The target is a pyridoxamine 5'-phosphate oxidase family protein from Amycolatopsis alkalitolerans, or possibly one domain of it. The site is mostly a surface of β-strands, with hydrophobic side chains bordered by charged ones.

Target sequence: MLDQSGLEILSRDECLTLLATGRVGRIVFTAGGLPAVEPVKFVCERGALWFPAQTGTDLLGAAEDGVVAFEADEFDAGLSGGWWVTVLGRAVVAEGCDLPRRRPDLSWPEFAEDAQCVRLPIEVVSGRRVKR

The starting design, a 68-residue minibinder: MSKAERLLRQIGLVARHMYAQGRLDDEIKRAIADLAERELRRLGEDDVRVRFTFPDGSVLEIVVRRRR

A model of the two together, with the target as the first chain:
Amino acid sequence: MLDQSGLEILSRDECLTLLATGRVGRIVFTAGGLPAVEPVKFVCERGALWFPAQTGTDLLGAAEDGVVAFEADEFDAGLSGGWWVTVLGRAVVAEGCDLPRRRPDLSWPEFAEDAQCVRLPIEVVSGRRVKR
Amino acid sequence: MSKAERLLRQIGLVARHMYAQGRLDDEIKRAIADLAERELRRLGEDDVRVRFTFPDGSVLEIVVRRRR
Repeated sequence: MLDQSGLEILSRDECLTLLATGRVGRIVFTAGGLPAVEPVKFVCERGALWFPAQTGTDLLGAAEDGVVAFEADEFDAGLSGGWWVTVLGRAVVAEGCDLPRRRPDLSWPEFAEDAQCVRLPIEVVSGRRVKR
Repeated sequence: MSKAERLLRQIGLVARHMYAQGRLDDEIKRAIADLAERELRRLGEDDVRVRFTFPDGSVLEIVVRRRR
């Protein structure tokens, strides 16, 4: 199905499939009454997004305290192809998160410092893809 | 700022972002409203009515009605 601009409207399953290929996204949250955006490396597995948040940061505070948004995208050169997905859900600090084991191809220096693992269930998801 | 106010600001931020990208249809609005109601109840809020109005005149409404 296409929207009015001719972009492919993604199903939930298509969004999850694309998120599983992603490496970097952005957490969007409110800090001190203002919008904040923080890039994170992430893993999409088990119906959730998993990412590190360092102790003492506004990101961890937001993740401990409620609903956050996440967005990931990927575009080719010239923007002739690509996709983007937005997620909204209630984040929680997770135990047993093993991001270095799950994505050993990525660097996780956050865990050499006092970082926590955050799970963001994919509760609301919406995405688009450039059709050809 | 209260936890409920932070939640509603976050909802508003995300909904307006989705609207600007053409991704805020009625199905997504219902999902956001359901999520928001659940979270407001978890925070102890009752009797809440909040409306987010968009440039095309459409509305996202979040309602928590008091229960016994």

Two binder helices and their connecting loop lie across the target's Val67, Ala69, Leu88 and Val124, with Glu71, Arg90 and Glu123 nearby. All structures and binding outcomes here are computed, and none has been tested experimentally.

## Arg23 to tryptophan

The mutant with tryptophan in place of Arg23 shows greatly reduced predicted binding. In the binder's loop, arginine forms a salt bridge with the target's Glu71, hydrogen-bonds to Thr86 and, through its backbone, to Ser126. The mutant cannot be placed reliably, perhaps because a rigid indole is too broad for this spot.

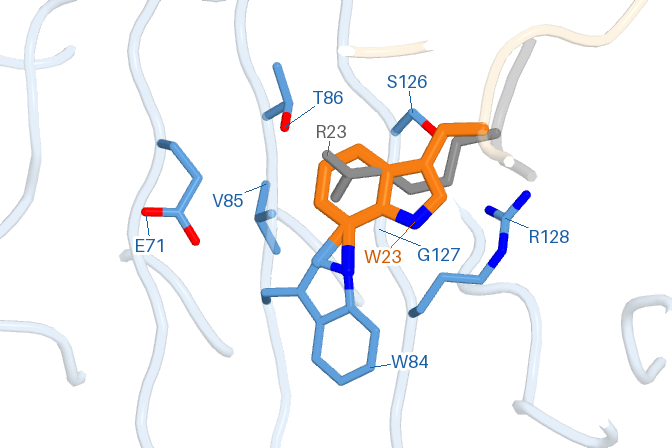
Tryptophan in place of Arg23 near the target's Glu71, Thr86 and Ser126, with the old side chain gray, the new one orange and target residues blue. Here and below, any dashes link polar atoms that lie close in one sampled model; only those that persist from model to model count as bonds in the text.

## Ala31 to arginine

According to the model, arginine in place of Ala31 likely enhances binding. Both residues pack against the target's Val124 from the second helix, and binder Arg23 gains a hydrogen bond to the backbone of Ser126. The long side chain may cover the valine better, although its charge approaches the target's Arg12 and some packing elsewhere is lost. This mutant becomes the current lead.

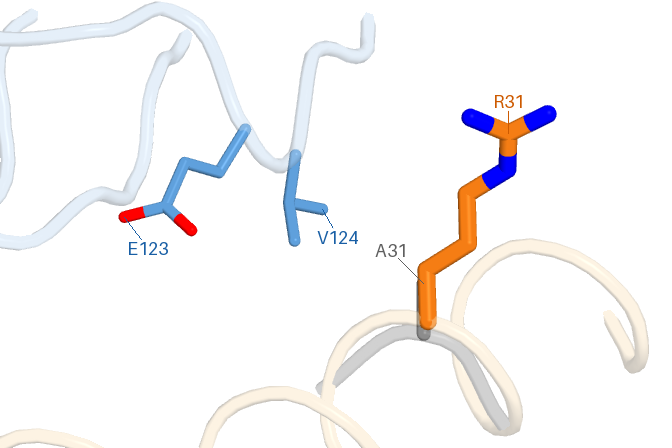
Arginine in place of Ala31, beside the target's Glu123 and Val124.

## Leu13 to phenylalanine

With phenylalanine in place of Leu13, binding is expected to stay about level with the current lead. Leucine, on the first helix, only grazes the target's Val28 and Pro35, whereas the ring rests against both. Binder Gln10 meanwhile trades a hydrogen bond to Thr30 for one to the Val67 backbone. The extra packing brings no clear gain, and leucine stays.

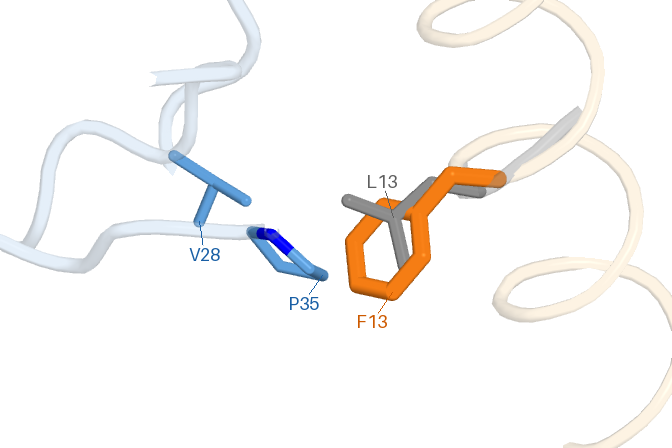
Phenylalanine in place of Leu13, with the target's Val28 and Pro35.

## Leu7 to phenylalanine

For phenylalanine in place of Leu7, the prediction is strongly unfavorable. Leucine packs against the target's Val67 from early in the first helix, and the mutant finds no dependable binding position. The ring is also hydrophobic, so shape is the likelier problem.

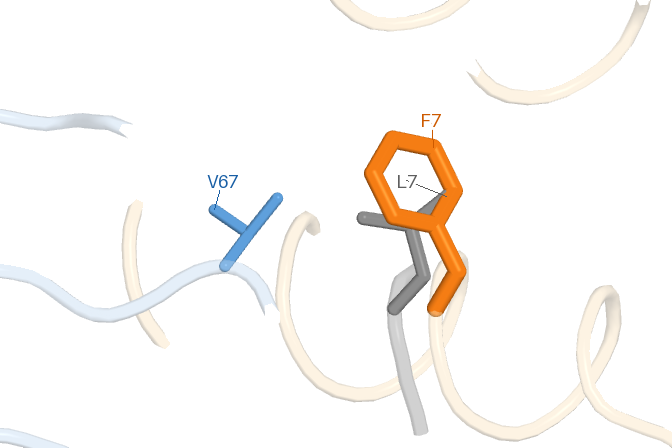
Phenylalanine in place of Leu7, next to the target's Val67.

## Gln10 to alanine

Alanine in place of Gln10 sharply weakens predicted binding. From the first helix, glutamine hydrogen-bonds to the target's backbone at Val28 and Thr30 and packs against Phe29 and Val67. A methyl group cannot supply those bonds, which may be why the model no longer settles on a complex.

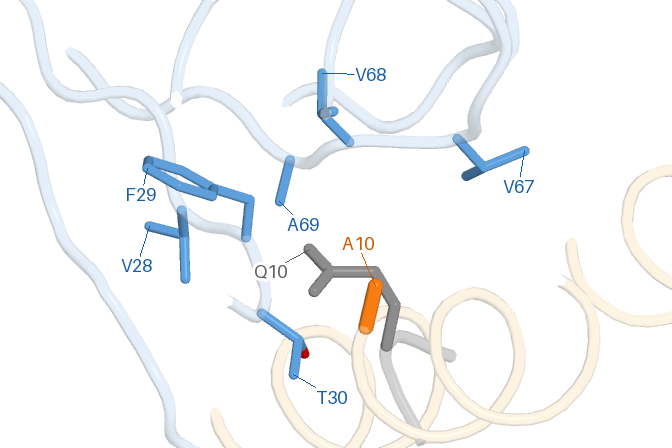
Alanine in place of Gln10, facing the target's Val28, Phe29, Thr30 and Val67.

## Ile32 to lysine

The mutant with lysine in place of Ile32 shows much lower computed binding. Isoleucine, on the second helix, sits against the target's Leu88 and Val124. Lysine gives no trustworthy arrangement, plausibly because burying a charge on this hydrophobic patch is costly.

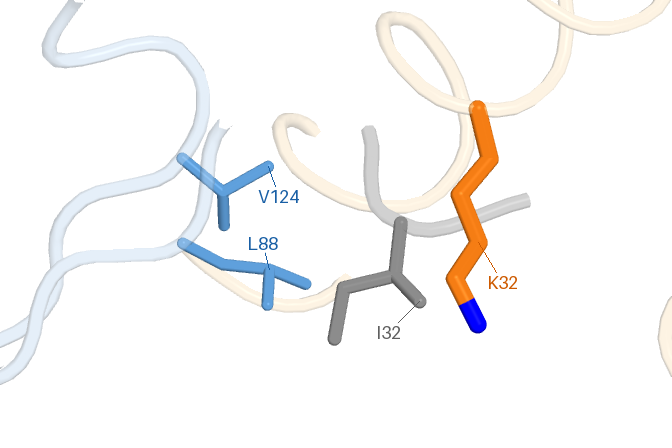
Lysine in place of Ile32, laid onto the earlier design's pose beside the target's Leu88 and Val124.

## Ile32 to tryptophan

The model suggests that tryptophan in place of Ile32 greatly diminishes binding. Docking again becomes uncertain, although the new side chain is uncharged. The space over the target's Leu88 and Val124 may be too tight for it.

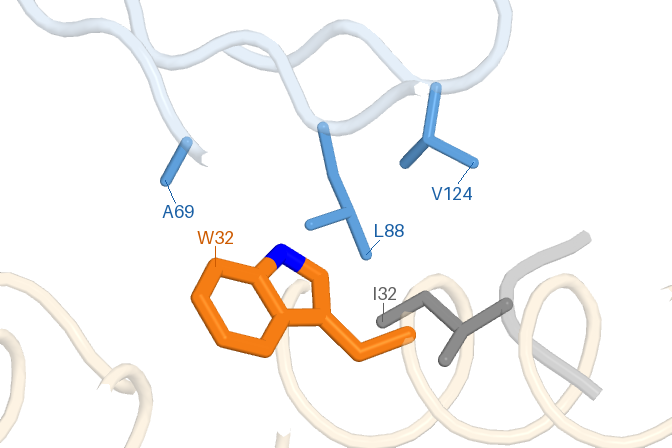
Tryptophan in place of Ile32, with the target's Ala69, Leu88 and Val124.

## Gly22 to alanine

With alanine in place of Gly22, binding is expected to decrease relative to the current lead. The loop glycine just brushes the target's Arg128, while alanine packs against the target's Ile9. Farther away, binder Lys3 and Arg6 lose salt bridges to Asp65, and Gln10 loses its bond to Val28. Glycine permits backbone angles that alanine resists, so a strained loop may shift the first helix.

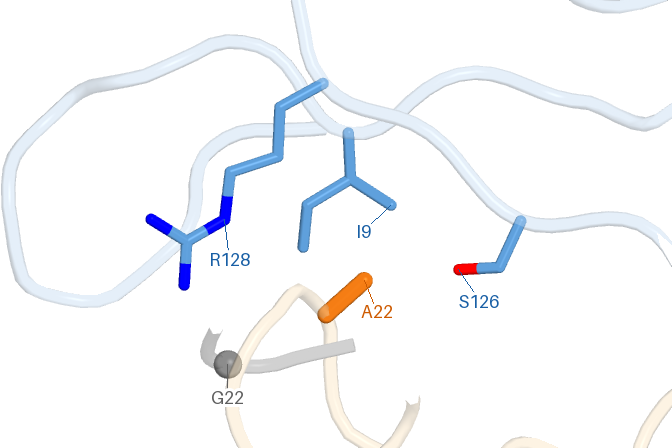
Alanine in place of Gly22, near the target's Ile9, Ser126 and Arg128.

## Arg38 to serine

The computed verdict on serine in place of Arg38 is very unfavorable. Arginine reaches from the second helix to form a salt bridge with the target's Glu123. Serine, short and neutral, makes no lasting contact, and binder Gln10 also loses hydrogen bonds. Losing the charge pair probably loosens the wider interface.

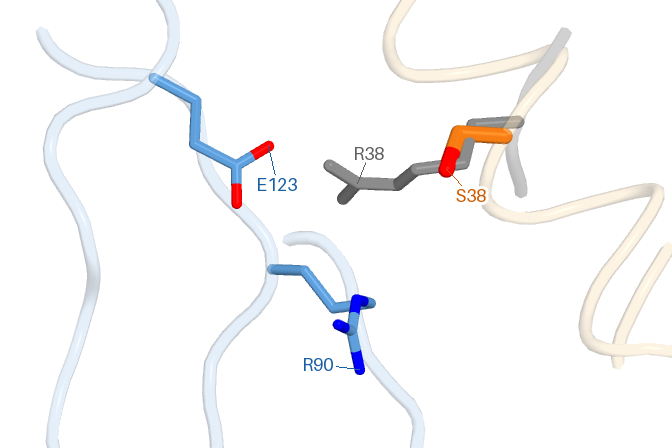
Serine in place of Arg38, with the target's Arg90 and Glu123.

## Arg38 to tyrosine

Tyrosine in place of Arg38 severely weakens modelled binding and leaves the binder's position unresolved. Tyrosine has more reach than serine but no positive charge, so size alone seems unable to replace the bridge to the target's Glu123.

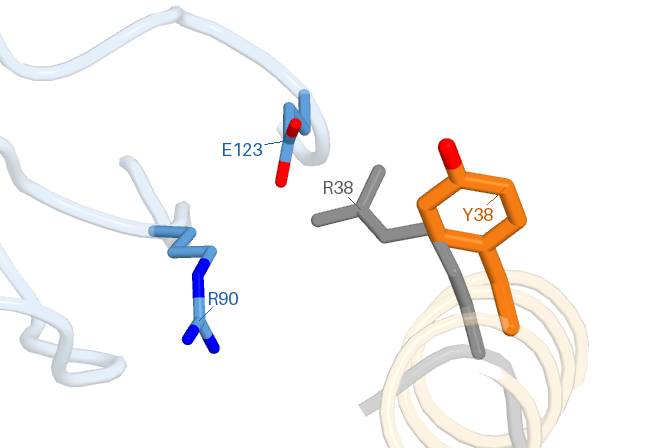
Tyrosine in place of Arg38, near the target's Arg90 and Glu123.

## Ile32 to phenylalanine

The mutant with phenylalanine in place of Ile32 shows a steep drop in predicted binding. Even this smaller aromatic yields no convincing complex. Together with lysine and tryptophan, it suggests that the target's Leu88 and Val124 need a compact aliphatic partner.

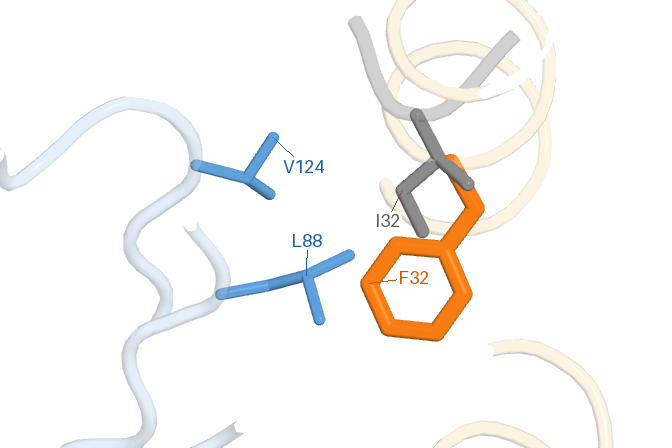
Phenylalanine in place of Ile32, over the target's Leu88 and Val124.

## Arg38 to histidine

By the model's account, histidine in place of Arg38 likely diminishes binding by a wide margin, and its placement is unreliable. Histidine is shorter than arginine and mostly uncharged at neutral pH. Like serine and tyrosine, it is probably a poor partner for the target's Glu123.

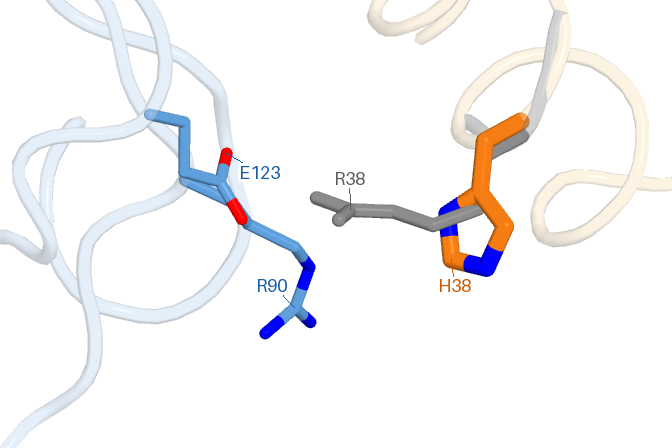
Histidine in place of Arg38, alongside the target's Arg90 and Glu123.

## Arg23 to aspartate

With aspartate in place of Arg23, binding is expected to fall below the current lead. Aspartate forms a salt bridge with the target's Arg128 and hydrogen-bonds to Ser126, but the links to Glu71 and Thr86 and the backbone bonds with Ser126 disappear. Binder His17 also loses its hydrogen bond to Glu71. The new charge pair apparently cannot repay these losses.

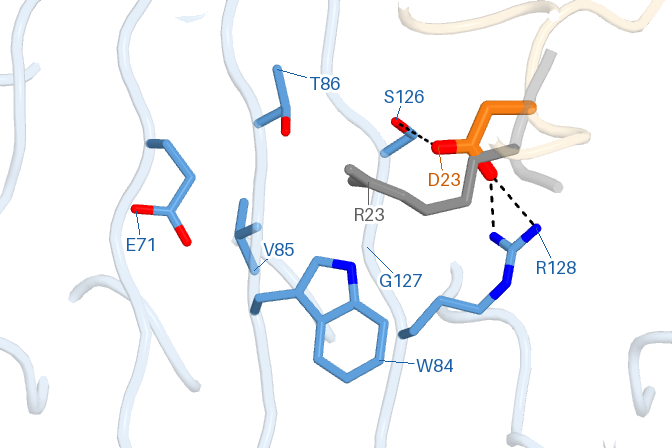
Aspartate in place of Arg23, among the target's Glu71, Thr86, Ser126 and Arg128.

## Glu39 to glutamine

For glutamine in place of Glu39, the model's call is heavily unfavorable. Glutamate, on the second helix, packs against the target's Val67 and forms a salt bridge with Arg90. Glutamine has nearly the same shape yet gives no secure docking, which points to the charge. It may matter especially because binder Arg42 also lies near Arg90.

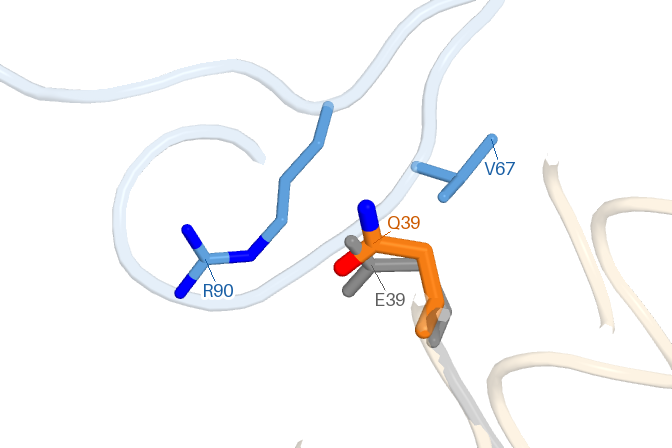
Glutamine in place of Glu39, with the target's Val67 and Arg90.

## Gln21 to threonine

Threonine in place of Gln21 improves predicted binding. Glutamine, at the end of the first helix, hydrogen-bonds to the target's Trp84 and, through its backbone, to Arg128, while threonine holds no consistent contact. However, binder Arg23 regains packing against Trp84, and Arg31 no longer sits near the target's Arg12. The benefit may therefore be indirect. This mutant, which keeps Arg31, becomes the current lead.

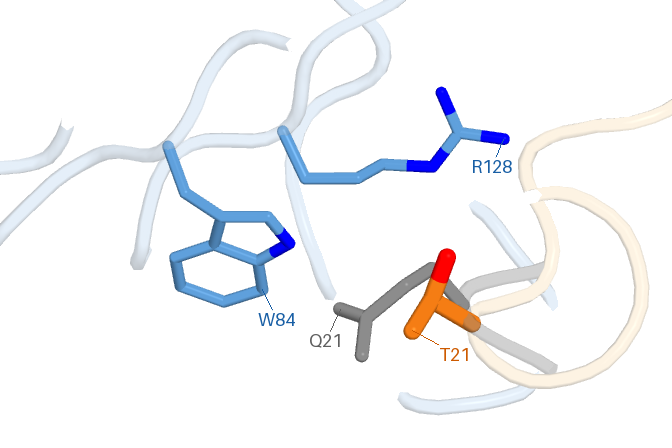
Threonine in place of Gln21, near the target's Trp84 and Arg128.

## Arg23 to asparagine

The mutant with asparagine in place of Arg23 shows improved binding in the model. It gives up the links to the target's Glu71 and Thr86 but keeps the backbone bonds with Ser126 and packing against Ser126 and Gly127. Binder Thr21 gains a backbone hydrogen bond to Trp84, and Leu35 packs against Glu123.

Holding the loop against this strand may thus matter more than the salt bridge. Asparagine avoids tryptophan's bulk and aspartate's charge, though those were tried before Thr21 was present. It joins Thr21 and Arg31 in the current lead.

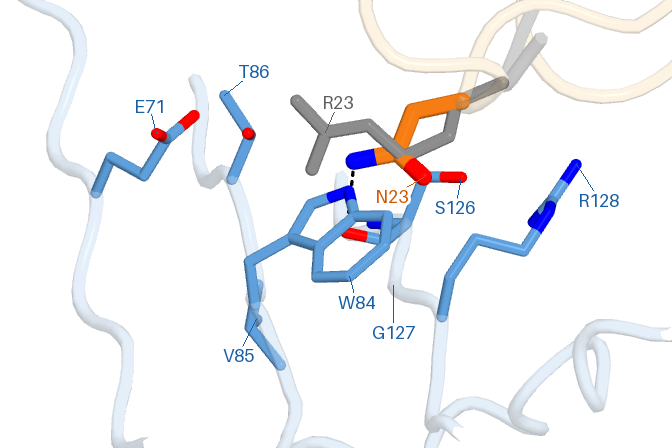
Asparagine in place of Arg23, with the target's Glu71, Trp84, Ser126 and Gly127.

## Met18 to phenylalanine

The model indicates that phenylalanine in place of Met18 greatly diminishes binding. Methionine, on the first helix, rests on the target's Thr86, and the ring additionally touches Val87, Leu88, Val124 and Ser126. Yet binder Asn23 loses its bond to the Ser126 backbone and its packing against Gly127. The ring may wedge the loop out of position, so broader contact need not mean a better fit.

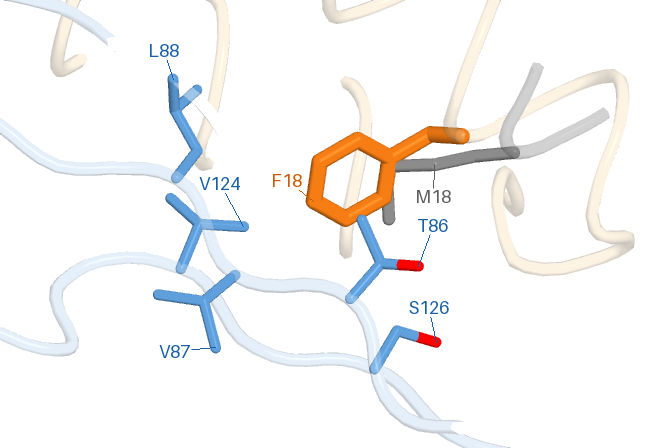
Phenylalanine in place of Met18, against the target's Thr86, Leu88, Val124 and Ser126.

## His17 to lysine

With lysine in place of His17, binding is expected to fall far below the current lead. Histidine, on the first helix, packs against and hydrogen-bonds to the target's Glu71. Lysine could pair with that acid in principle but makes no stable contact, and binder Asn23 again loses its hold on the Ser126 backbone. The ring's geometry seems more useful here than a flexible charge.

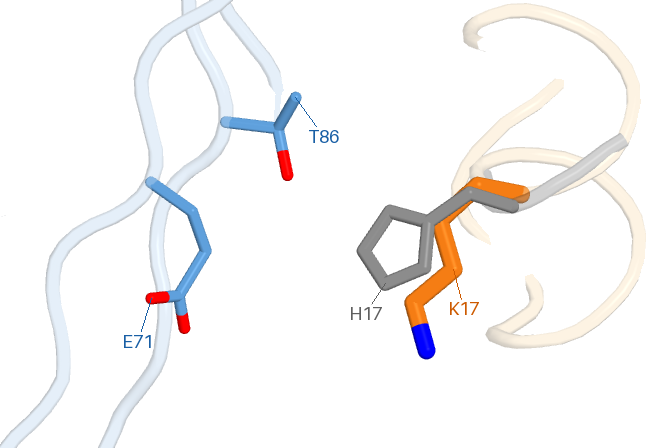
Lysine in place of His17, near the target's Glu71 and Thr86.

## Gln10 to isoleucine

The prediction for isoleucine in place of Gln10 is decidedly unfavorable. Packing against the target's Phe29 survives, but the hydrogen bonds to Val28 and Thr30 vanish, as does the bond from binder His17 to Glu71. As with alanine, a nonpolar side chain probably leaves the target's backbone groups unsatisfied.

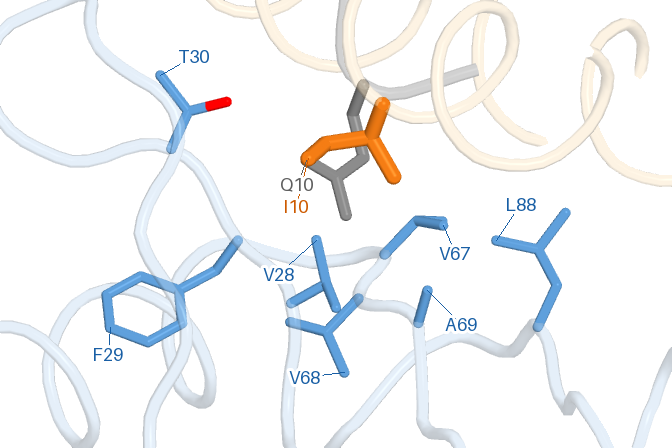
Isoleucine in place of Gln10, facing the target's Val28, Phe29 and Thr30.

## What the predictions favor

The best design carries Thr21, Asn23 and Arg31. Its interface is modelled with confidence, and its predicted binding is far better than that of the start.

Final sequence: MSKAERLLRQIGLVARHMYATGNLDDEIKRRIADLAERELRRLGEDDVRVRFTFPDGSVLEIVVRRRR

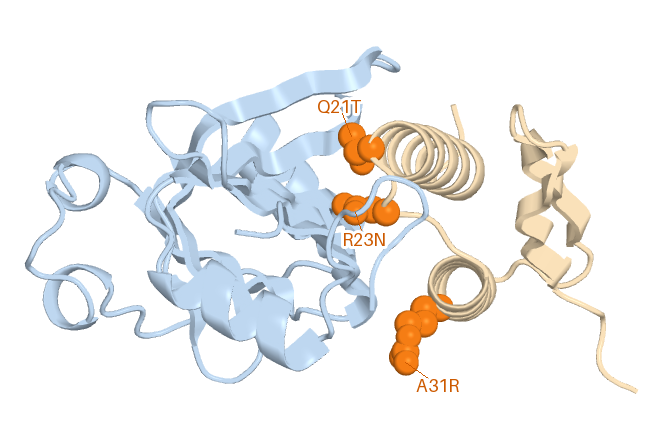
The final complex, with the target pale blue, the binder pale orange and side chains that differ from the start as orange spheres.

The predictions favor aliphatic or flexible hydrophobic side chains in the middle of the site: binder Leu7 on the target's Val67, Met18 on Thr86 and Ile32 on Leu88. Aromatic rings fare badly at all three, as does lysine at position 32, while position 13 tolerates phenylalanine.

Around this core, they favor specific polar partners: binder Gln10 for the target's backbone at Val28 and Thr30, His17 for Glu71, Arg38 for Glu123 and Glu39 for Arg90. Arginine is preferred to alanine at position 31, over Val124. Around the binder's loop, Thr21, a flexible Gly22 and a small, neutral Asn23 suit the target's surface at Trp84 and Ser126 to Arg128. The changes to avoid are those that strip the hydrogen bonds of Gln10 or His17, neutralize position 38 or 39, or add bulk that could lift the loop off that strand.